Mutating a minibinder against an Idiomarina DUF3806 protein

The target, a DUF3806 domain-containing protein from Idiomarina (possibly a single domain of it): MEESDAQELMKNLSDDAVTFAKSEFGAVLDYSPQSIIRIEHLITELRENFQSDIAQEKVLYTLSNILGAYCGECFIRQHGGSWLIEDDGEKNMVYLQAGEFTFPFPGVVYLNLVDRDSLSINDYYREASVKLGAQ

The starting binder: MNTALLLKLQKFDSSEELVETLALLFKIFLGSEGVESFREKAKEFAKEHSNDEVIDFFVEEYDRKVQ

Predicted structure:
């Protein structure tokens, strides 16, 4: 997949996150940095109340990319950057490049979905913003 | 729904795995109402269609219910 196709894919997946939040949870996602707390709440609901539904790896992968795409799109609007996709033969690894740093938002969401003790997506986003701003 | 392209990039080991994945996504995105009806329709559709066509079927069902 070419990088220009990656930008379009992730932008489109982020729009699916907006639809999902509204239709299932009545939550408004407005692409603001402040809205990332709502992604954190969605992850908690999925982990706590949809555990059997997200047990399948393909479901986890899909949700992590949809919600991670949203977080990255918020980040791009706030700080700039672009999506990179790396193919490891089994799955595409998607992360955001900004400045000298990479930020694997889908991977962080994946960890939040499976591990309640992982660094929350909201805290990760704040730390990523600080790291980029110190550059 | 824009998730179709992501689903088409994934390797599914069987049509049964695909149909179950789509049914779970249906439940998560749209709620429990209609999940079993969708699962049965998708399973029947998959007998005569490719995985990409089954994913397109899911997108049509999703779009109809959301719109």
């Amino acid at each position: 997949m070419e990088e220009s196709d990656a930008q379009e894919l992730m932008k489109n997946l982020s729009d699916d996150a907006v639809t999902f939040a509204k239709s299932e949870f009545g939550a408004v996602l407005d692409y603001s940095p402040q809205s990332i707390i709502r992604i954190e709440h969605l992850i908690t609901e999925l982990r706590e109340n949809f555990q059997s539904d997200i047990a399948q790896e393909k479901v986890l992968y899909t949700l992590s990319n949809i919600l991670g795409a949203y977080c990255g799109e918020c980040f791009i609007r706030q700080h700039g950057g672009s999506w990179l996709i790396e193919d490891d033969g089994e799955k595409n690894m998607v992360y955001l490049q900004a400045g000298e740093f990479t930020f694997p938002f889908p991977g962080v969401v994946y960890l939040n979905l499976v591990d309640r003790d992982s660094l929350s997506i909201n805290d990760y986003y704040r730390e990523a913003s600080v790291k980029l701003g110190a550059q | 729904m824009n998730t179709a392209l992501l689903l088409k990039l994934q390797k599914f080991d069987s049509s049964e795995e695909l149909v179950e994945t789509l049914a779970l996504l249906f439940k998560i995105f749209l709620g429990s109402e209609g999940v079993e009806s969708f699962r049965e329709k998708a399973k029947e559709f998959a007998k005569e269609h490719s995985n990409d066509e089954v994913i397109d079927f899911f997108v049509e069902e999703y779009d109809r219910k959301v719109q």

All structures and binding outcomes here are computational predictions, and none was measured.

1. With methionine in place of Leu9 and glycine in place of Leu30, the binder ranked better. In its first helix, Met9 kept the leucine's contact with target Met1 and also reached target Asn92, while position 30 only grazed target Glu24 either way. The longer, flexible methionine may have helped, though the mutations were not tested separately. This mutant became the working design.

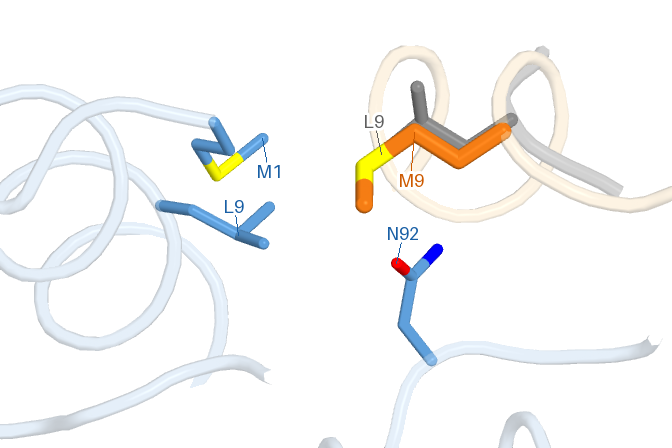
Methionine in place of binder Leu9, with the old side chain gray, the new one orange, and target Met1, Leu9 and Asn92 blue. The close-ups each come from a single predicted structure, whose polar contacts are dashed; some don't hold up in repeat predictions, and the text doesn't count them.

2. Isoleucine in place of Thr3 and lysine in place of Leu25 greatly reduced predicted binding, leaving no reliable pose. The binder's Thr3 had hydrogen-bonded to target Asp16 and touched target Ile66, while its Leu25, in the second helix, had rested against target Thr62. Losing the hydroxyl or putting a charge into a packed site could have been responsible. The working design was kept.

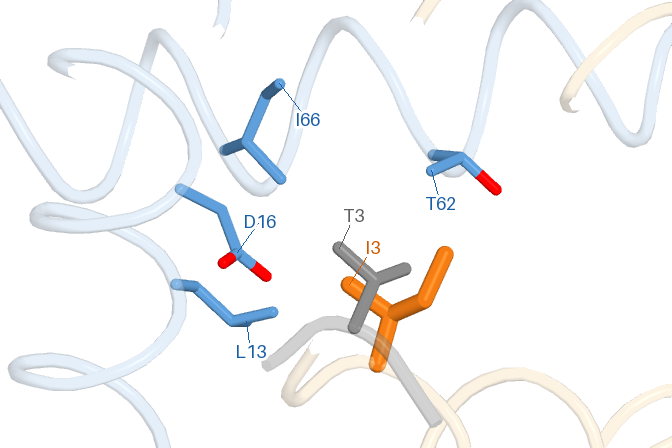
Isoleucine in place of binder Thr3, near target Leu13, Asp16, Thr62 and Ile66.

3. Methionine in place of Leu6, together with tryptophan in place of Met9, ranked far worse and was discarded. Binder Met6 kept the leucine's contacts with target Leu13, Tyr61, Thr62 and Asn65. Trp9 added target Leu9 and Ile85 to its partners, but binder Leu5 lost its own contact with target Leu9. The bulky ring may have crowded its neighbor; reaching more of the target did not ensure a better prediction.

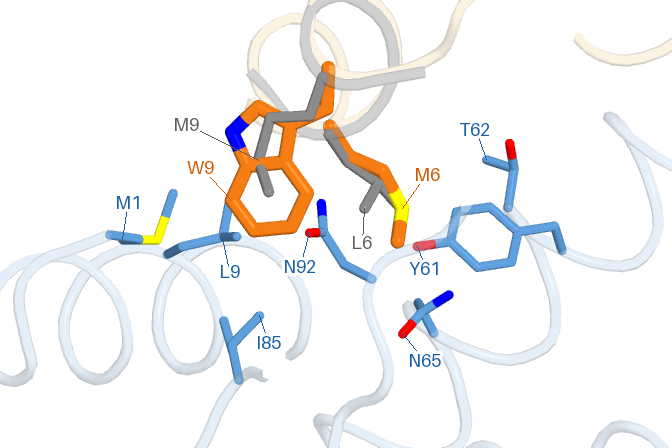
Methionine and tryptophan in place of binder Leu6 and Met9, with target Met1, Leu9, Tyr61, Thr62, Asn65, Ile85 and Asn92.

4. The next mutant had leucine in place of Met1 and glutamate in place of Lys27, and its predicted binding fell sharply. The binder's Lys27 had formed a salt bridge with target Asp53. Glu27 leaned on target Phe50 but brought a negative charge close to that aspartate, so repulsion was a likely cause. Binder Leu1 made closer contact with target Asp16 than the methionine had. Neither mutation was kept.

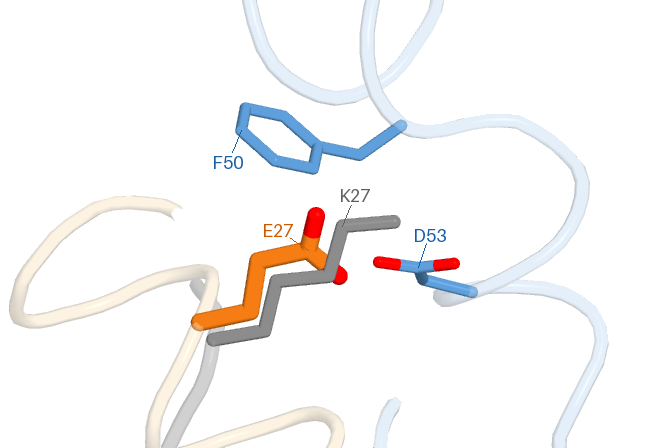
Glutamate in place of binder Lys27, beside target Phe50 and Asp53.

5. Glutamine in place of Asn2 and threonine in place of Leu25 gave a far worse ranking, with no dependable pose, and were dropped. Near the binder's N-terminus, Asn2 had hydrogen-bonded to target Asp16 and the backbone of target Asn12. Glutamine offers the same amide on a longer stem, which may have misplaced it, while threonine may have been too small and polar to replace leucine against target Thr62.

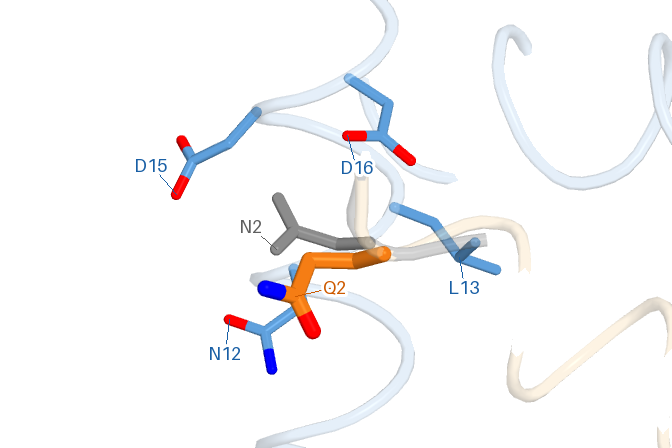
Glutamine in place of binder Asn2, near target Asn12, Leu13, Asp15 and Asp16.

6. Tryptophan in place of Leu5 and methionine in place of Gln10 improved predicted binding. Where the binder's Leu5 had touched only target Leu9, the broad ring also covered target Met1, Asp5 and Glu8. Met10, in the loop after the first helix, gave up a hydrogen bond to target Thr62 but stayed against target Lys58 and Tyr61, whose carbon chain and ring plausibly suited a nonpolar partner. Both mutations entered the working design.

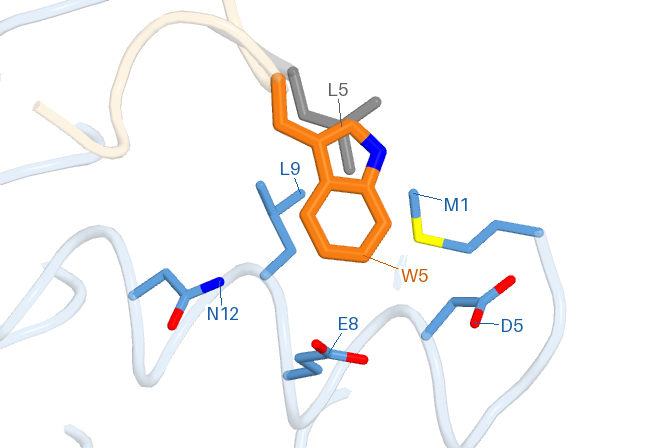
Tryptophan in place of binder Leu5, with target Met1, Asp5, Glu8, Leu9 and Asn12.

7. With arginine in place of Leu25 and alanine in place of Phe29, the binder ranked far worse and could not be placed with confidence. Its Phe29 had lain on a hydrophobic patch of target Phe20, Leu63 and Ile66, which alanine was probably too small to cover. Every replacement of binder Leu25 so far had coincided with loss of the pose, suggesting a need for a sizeable nonpolar residue there. The working design stood.

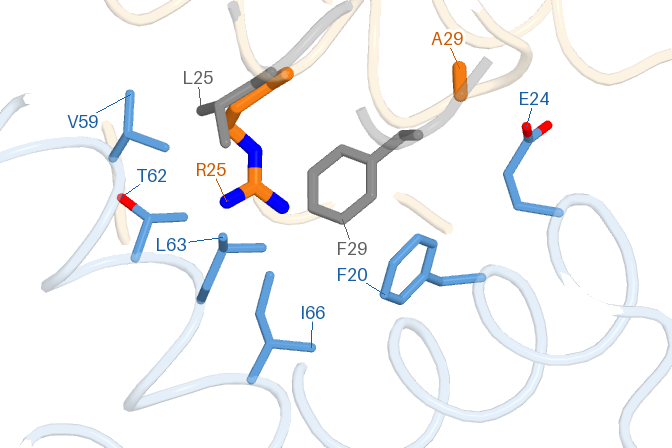
Arginine and alanine in place of binder Leu25 and Phe29, laid onto the earlier pose near target Phe20, Glu24, Val59, Thr62, Leu63 and Ile66.

8. Aspartate in place of Leu6 and arginine in place of Ile28 cut predicted binding steeply, and no convincing pose emerged. The binder's Leu6 had nestled against target Leu13, Thr62 and Asn65, and its Ile28 against target Phe20, Phe50 and Leu63. Burying a charge means stripping away its water, a cost that either site could have imposed. The mutant was set aside.

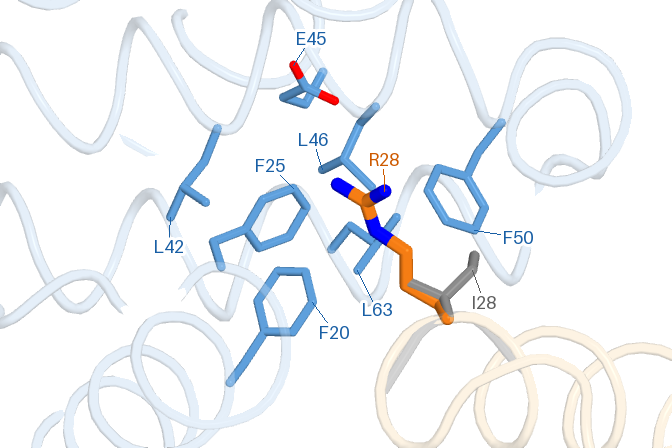
Arginine in place of binder Ile28, laid onto the earlier pose among target Phe20, Phe25, Leu42, Glu45, Leu46, Phe50 and Leu63.

9. A mutant carrying arginine in place of Trp5 and leucine in place of Phe29 ranked better. Binder Arg5 gave up target Met1 and Glu8 but still lay along target Asp5 and Leu9, and formed a salt bridge with Asp5. Leu29 retained target Phe20 and Leu63 while losing Ile66. Contacts shifted elsewhere too: binder Thr3 exchanged target Ile66 for Leu13, and binder Ile28 lost target Phe20. The salt bridge was a plausible, though unisolated, source of the gain. This became the working design.

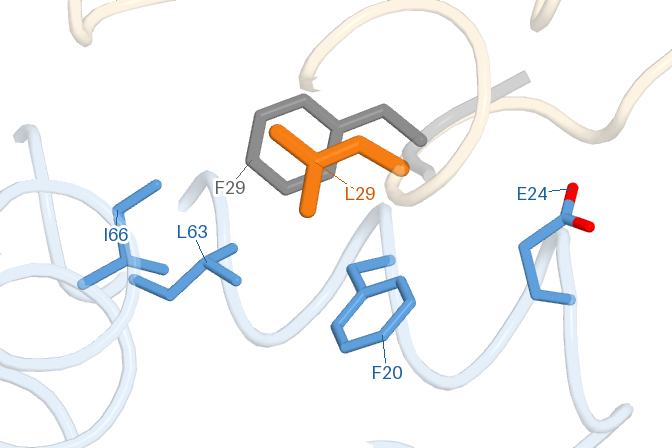
Leucine in place of binder Phe29, with target Phe20, Glu24, Leu63 and Ile66.

10. Valine in place of Thr21 and isoleucine in place of Leu24 left predicted binding essentially unchanged. On the binder's second helix, Val21 touched target Lys58 as the similarly shaped threonine had. Ile24 kept target Asp53 and Val59 but lost Gln56, and binder Ile28 regained target Phe20. These conservative mutations appeared to be tolerated, but were not adopted.

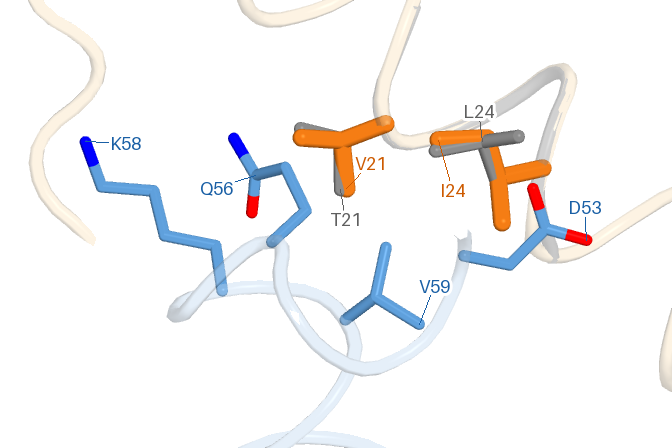
Valine and isoleucine in place of binder Thr21 and Leu24, with target Asp53, Gln56, Lys58 and Val59.

11. Isoleucine in place of Leu24, now paired with tyrosine in place of Phe26, ranked about level with the working design, which was retained. This time binder Ile24 preserved the leucine's contacts with target Asp53, Gln56 and Val59. Position 26 had no lasting contact with the target as either residue, which probably explained why the added hydroxyl mattered little.

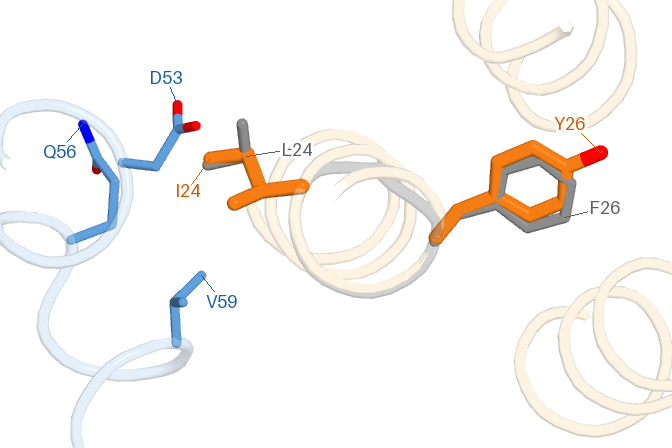
Isoleucine and tyrosine in place of binder Leu24 and Phe26, with target Asp53, Gln56 and Val59.

12. Tyrosine in place of Phe12 and glutamate in place of Lys43 made no appreciable difference to predicted binding. In the binder's loop, Tyr12 lay against target Lys58 just as phenylalanine had, so either ring seemed adequate. The charge reversal fell in the third helix, at a position that did not steadily engage the target. Neither mutation was carried forward.

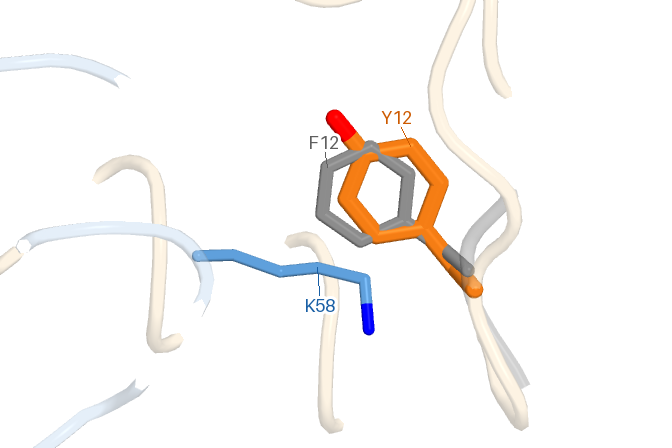
Tyrosine in place of binder Phe12, against target Lys58.

13. With histidine in place of both Asn2 and Gly30, predicted binding was reduced. Binder His2 kept a backbone hydrogen bond to target Asp16, but lost the asparagine's side-chain bonds to that residue and to the backbone of target Asn12. His30 only brushed target Glu24, and neighboring binder Gly31 lost its backbone hydrogen bond to that glutamate. Either loss could have contributed, and the mutant was dropped.

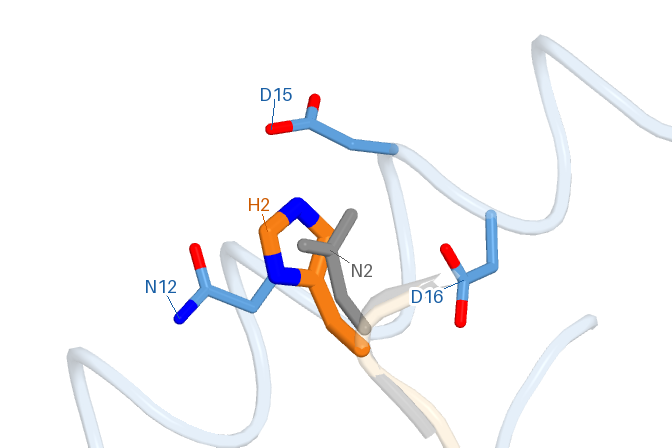
Histidine in place of binder Asn2, with target Asn12, Asp15 and Asp16.

14. Lysine in place of Arg5, alongside glutamine in place of Leu7, ranked worse and was not kept. Despite its positive charge, binder Lys5 made no salt bridge with target Asp5 and left target Leu9, touching only target Met1. Binder Thr3 also lost its side-chain hydrogen bond to target Asp16, while position 7 remained marginal to target Thr62. As both tryptophan and arginine had reached Asp5 and Leu9, a long side chain with a flat end may have fitted position 5 best.

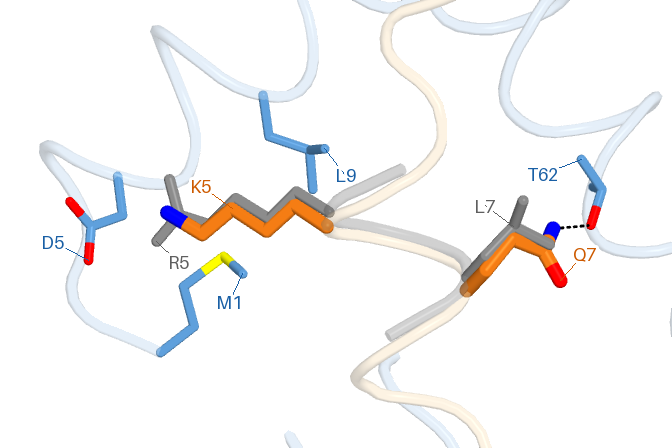
Lysine and glutamine in place of binder Arg5 and Leu7, with target Met1, Asp5, Leu9 and Thr62.

15. Histidine in place of Met1 and arginine in place of Gly31 brought a large reduction in predicted binding. Binder His1 lost the methionine's faint contact with target Asp16, and binder Thr3 lost target Leu13. Yet Arg31 gained a salt bridge to target Glu24 and, instead of the glycine's backbone hydrogen bond, bonded to that residue's backbone. The contacts did not explain so large a fall. The working design stayed.

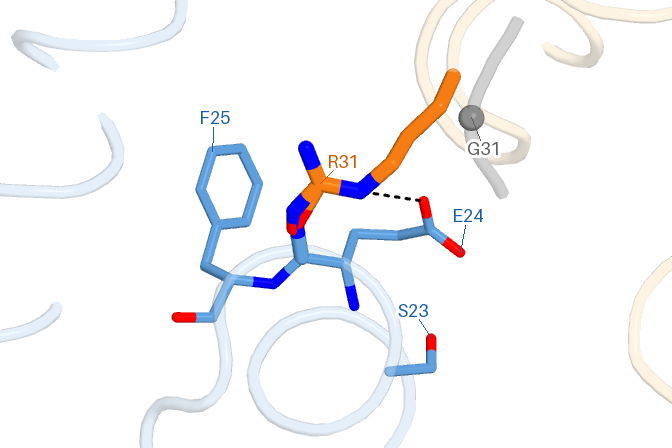
Arginine in place of binder Gly31, with target Ser23, Glu24 and Phe25.

16. The binder ranked far worse with tryptophan in place of Met10 and valine in place of Leu29. Its Trp10 met the same target residues as the methionine, Lys58 and Tyr61, whereas Val29 kept target Phe20 but no longer reached Leu63. Together with the earlier alanine mutant, this suggested that position 29 needed at least leucine's length, although the tryptophan's bulk could also have hurt. Both were discarded.

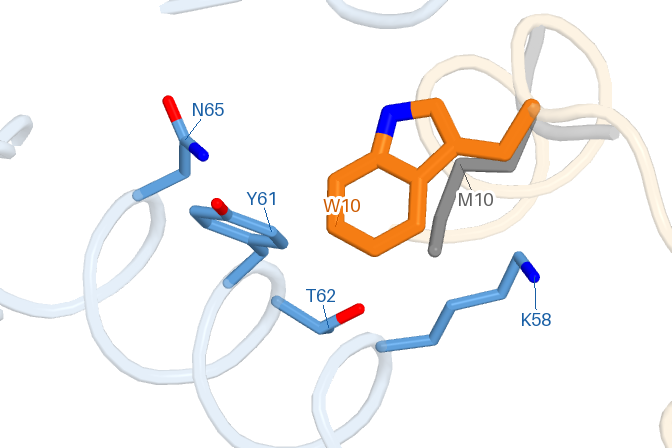
Tryptophan in place of binder Met10, with target Lys58, Tyr61, Thr62 and Asn65.

17. Threonine in place of Asn2 and histidine in place of Met10 strongly reduced predicted binding and were not adopted. Binder Thr2 touched target Asn12 and Leu13 and kept the backbone bond to target Asp16, but lacked the asparagine's side-chain hydrogen bonds. His10 stayed on target Lys58 while exchanging Tyr61 for Lys91. Each position lost an established contact, so the cause could have lain with either.

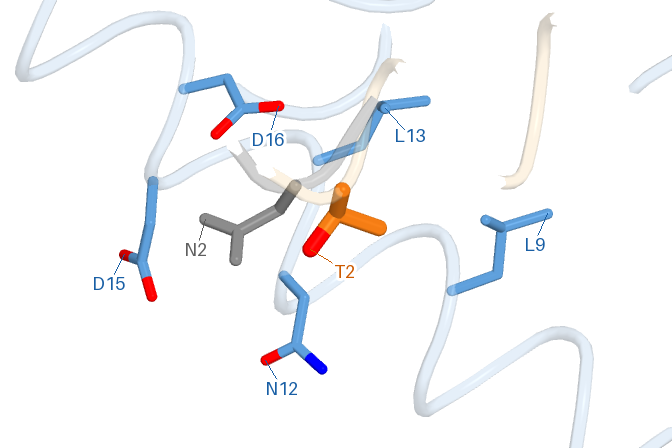
Threonine in place of binder Asn2, with target Leu9, Asn12, Leu13, Asp15 and Asp16.

18. Valine in place of Thr3 and arginine in place of Leu24 ranked about the same as the working design, which was kept. Binder Val3 lost the side-chain hydrogen bond to target Asp16 but retained the backbone bond and the contact with target Leu13. Arg24 kept the leucine's partners and added a salt bridge to target Asp53. Either the effects cancelled or both were small. The hydroxyl thus seemed dispensable, pointing toward Lys25, or isoleucine's extra bulk, as the problem in mutant 2.

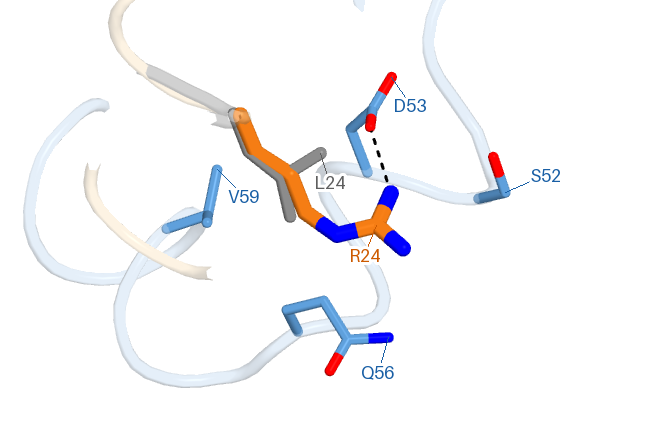
Arginine in place of binder Leu24, with target Ser52, Asp53, Gln56 and Val59.

The best design was mutant 9, which ranked far better than the start and had a confidently predicted interface. It carried arginine in place of Leu5, methionine in place of both Leu9 and Gln10, leucine in place of Phe29 and glycine in place of Leu30.

Its sequence: MNTARLLKMMKFDSSEELVETLALLFKILGGSEGVESFREKAKEFAKEHSNDEVIDFFVEEYDRKVQ

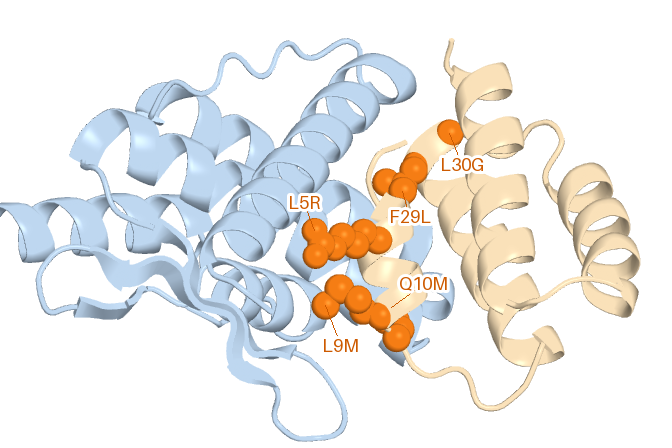
The whole final complex, with the target pale blue, the binder pale orange and the side chains that differ from the start as orange spheres.

Because mutations came in pairs, the preferences at single positions remained inferences. The predictions favored a hydrophobic core of binder Leu6, Leu25, Ile28 and Leu29, covering target Leu13, Phe20, Phe50, Val59, Tyr61, Thr62 and Leu63. Beside it they favored flexible methionines at binder positions 9 and 10, and an aromatic ring at 12 against target Lys58.

Around that core, the predictions favored polar partners for the target's charges: binder Asn2 hydrogen-bonding to Asp16, Arg5 paired with Asp5, Lys27 with Asp53, and the unmutated Glu17 with Lys58. Binder positions 3, 21, 24, 26 and 43 tolerated some change. The things to avoid were charged or undersized residues in the core, tryptophan at 9 or 10, a negative charge facing target Asp53, and replacement of binder Asn2 or, for less clear reasons, Met1 or Gly31.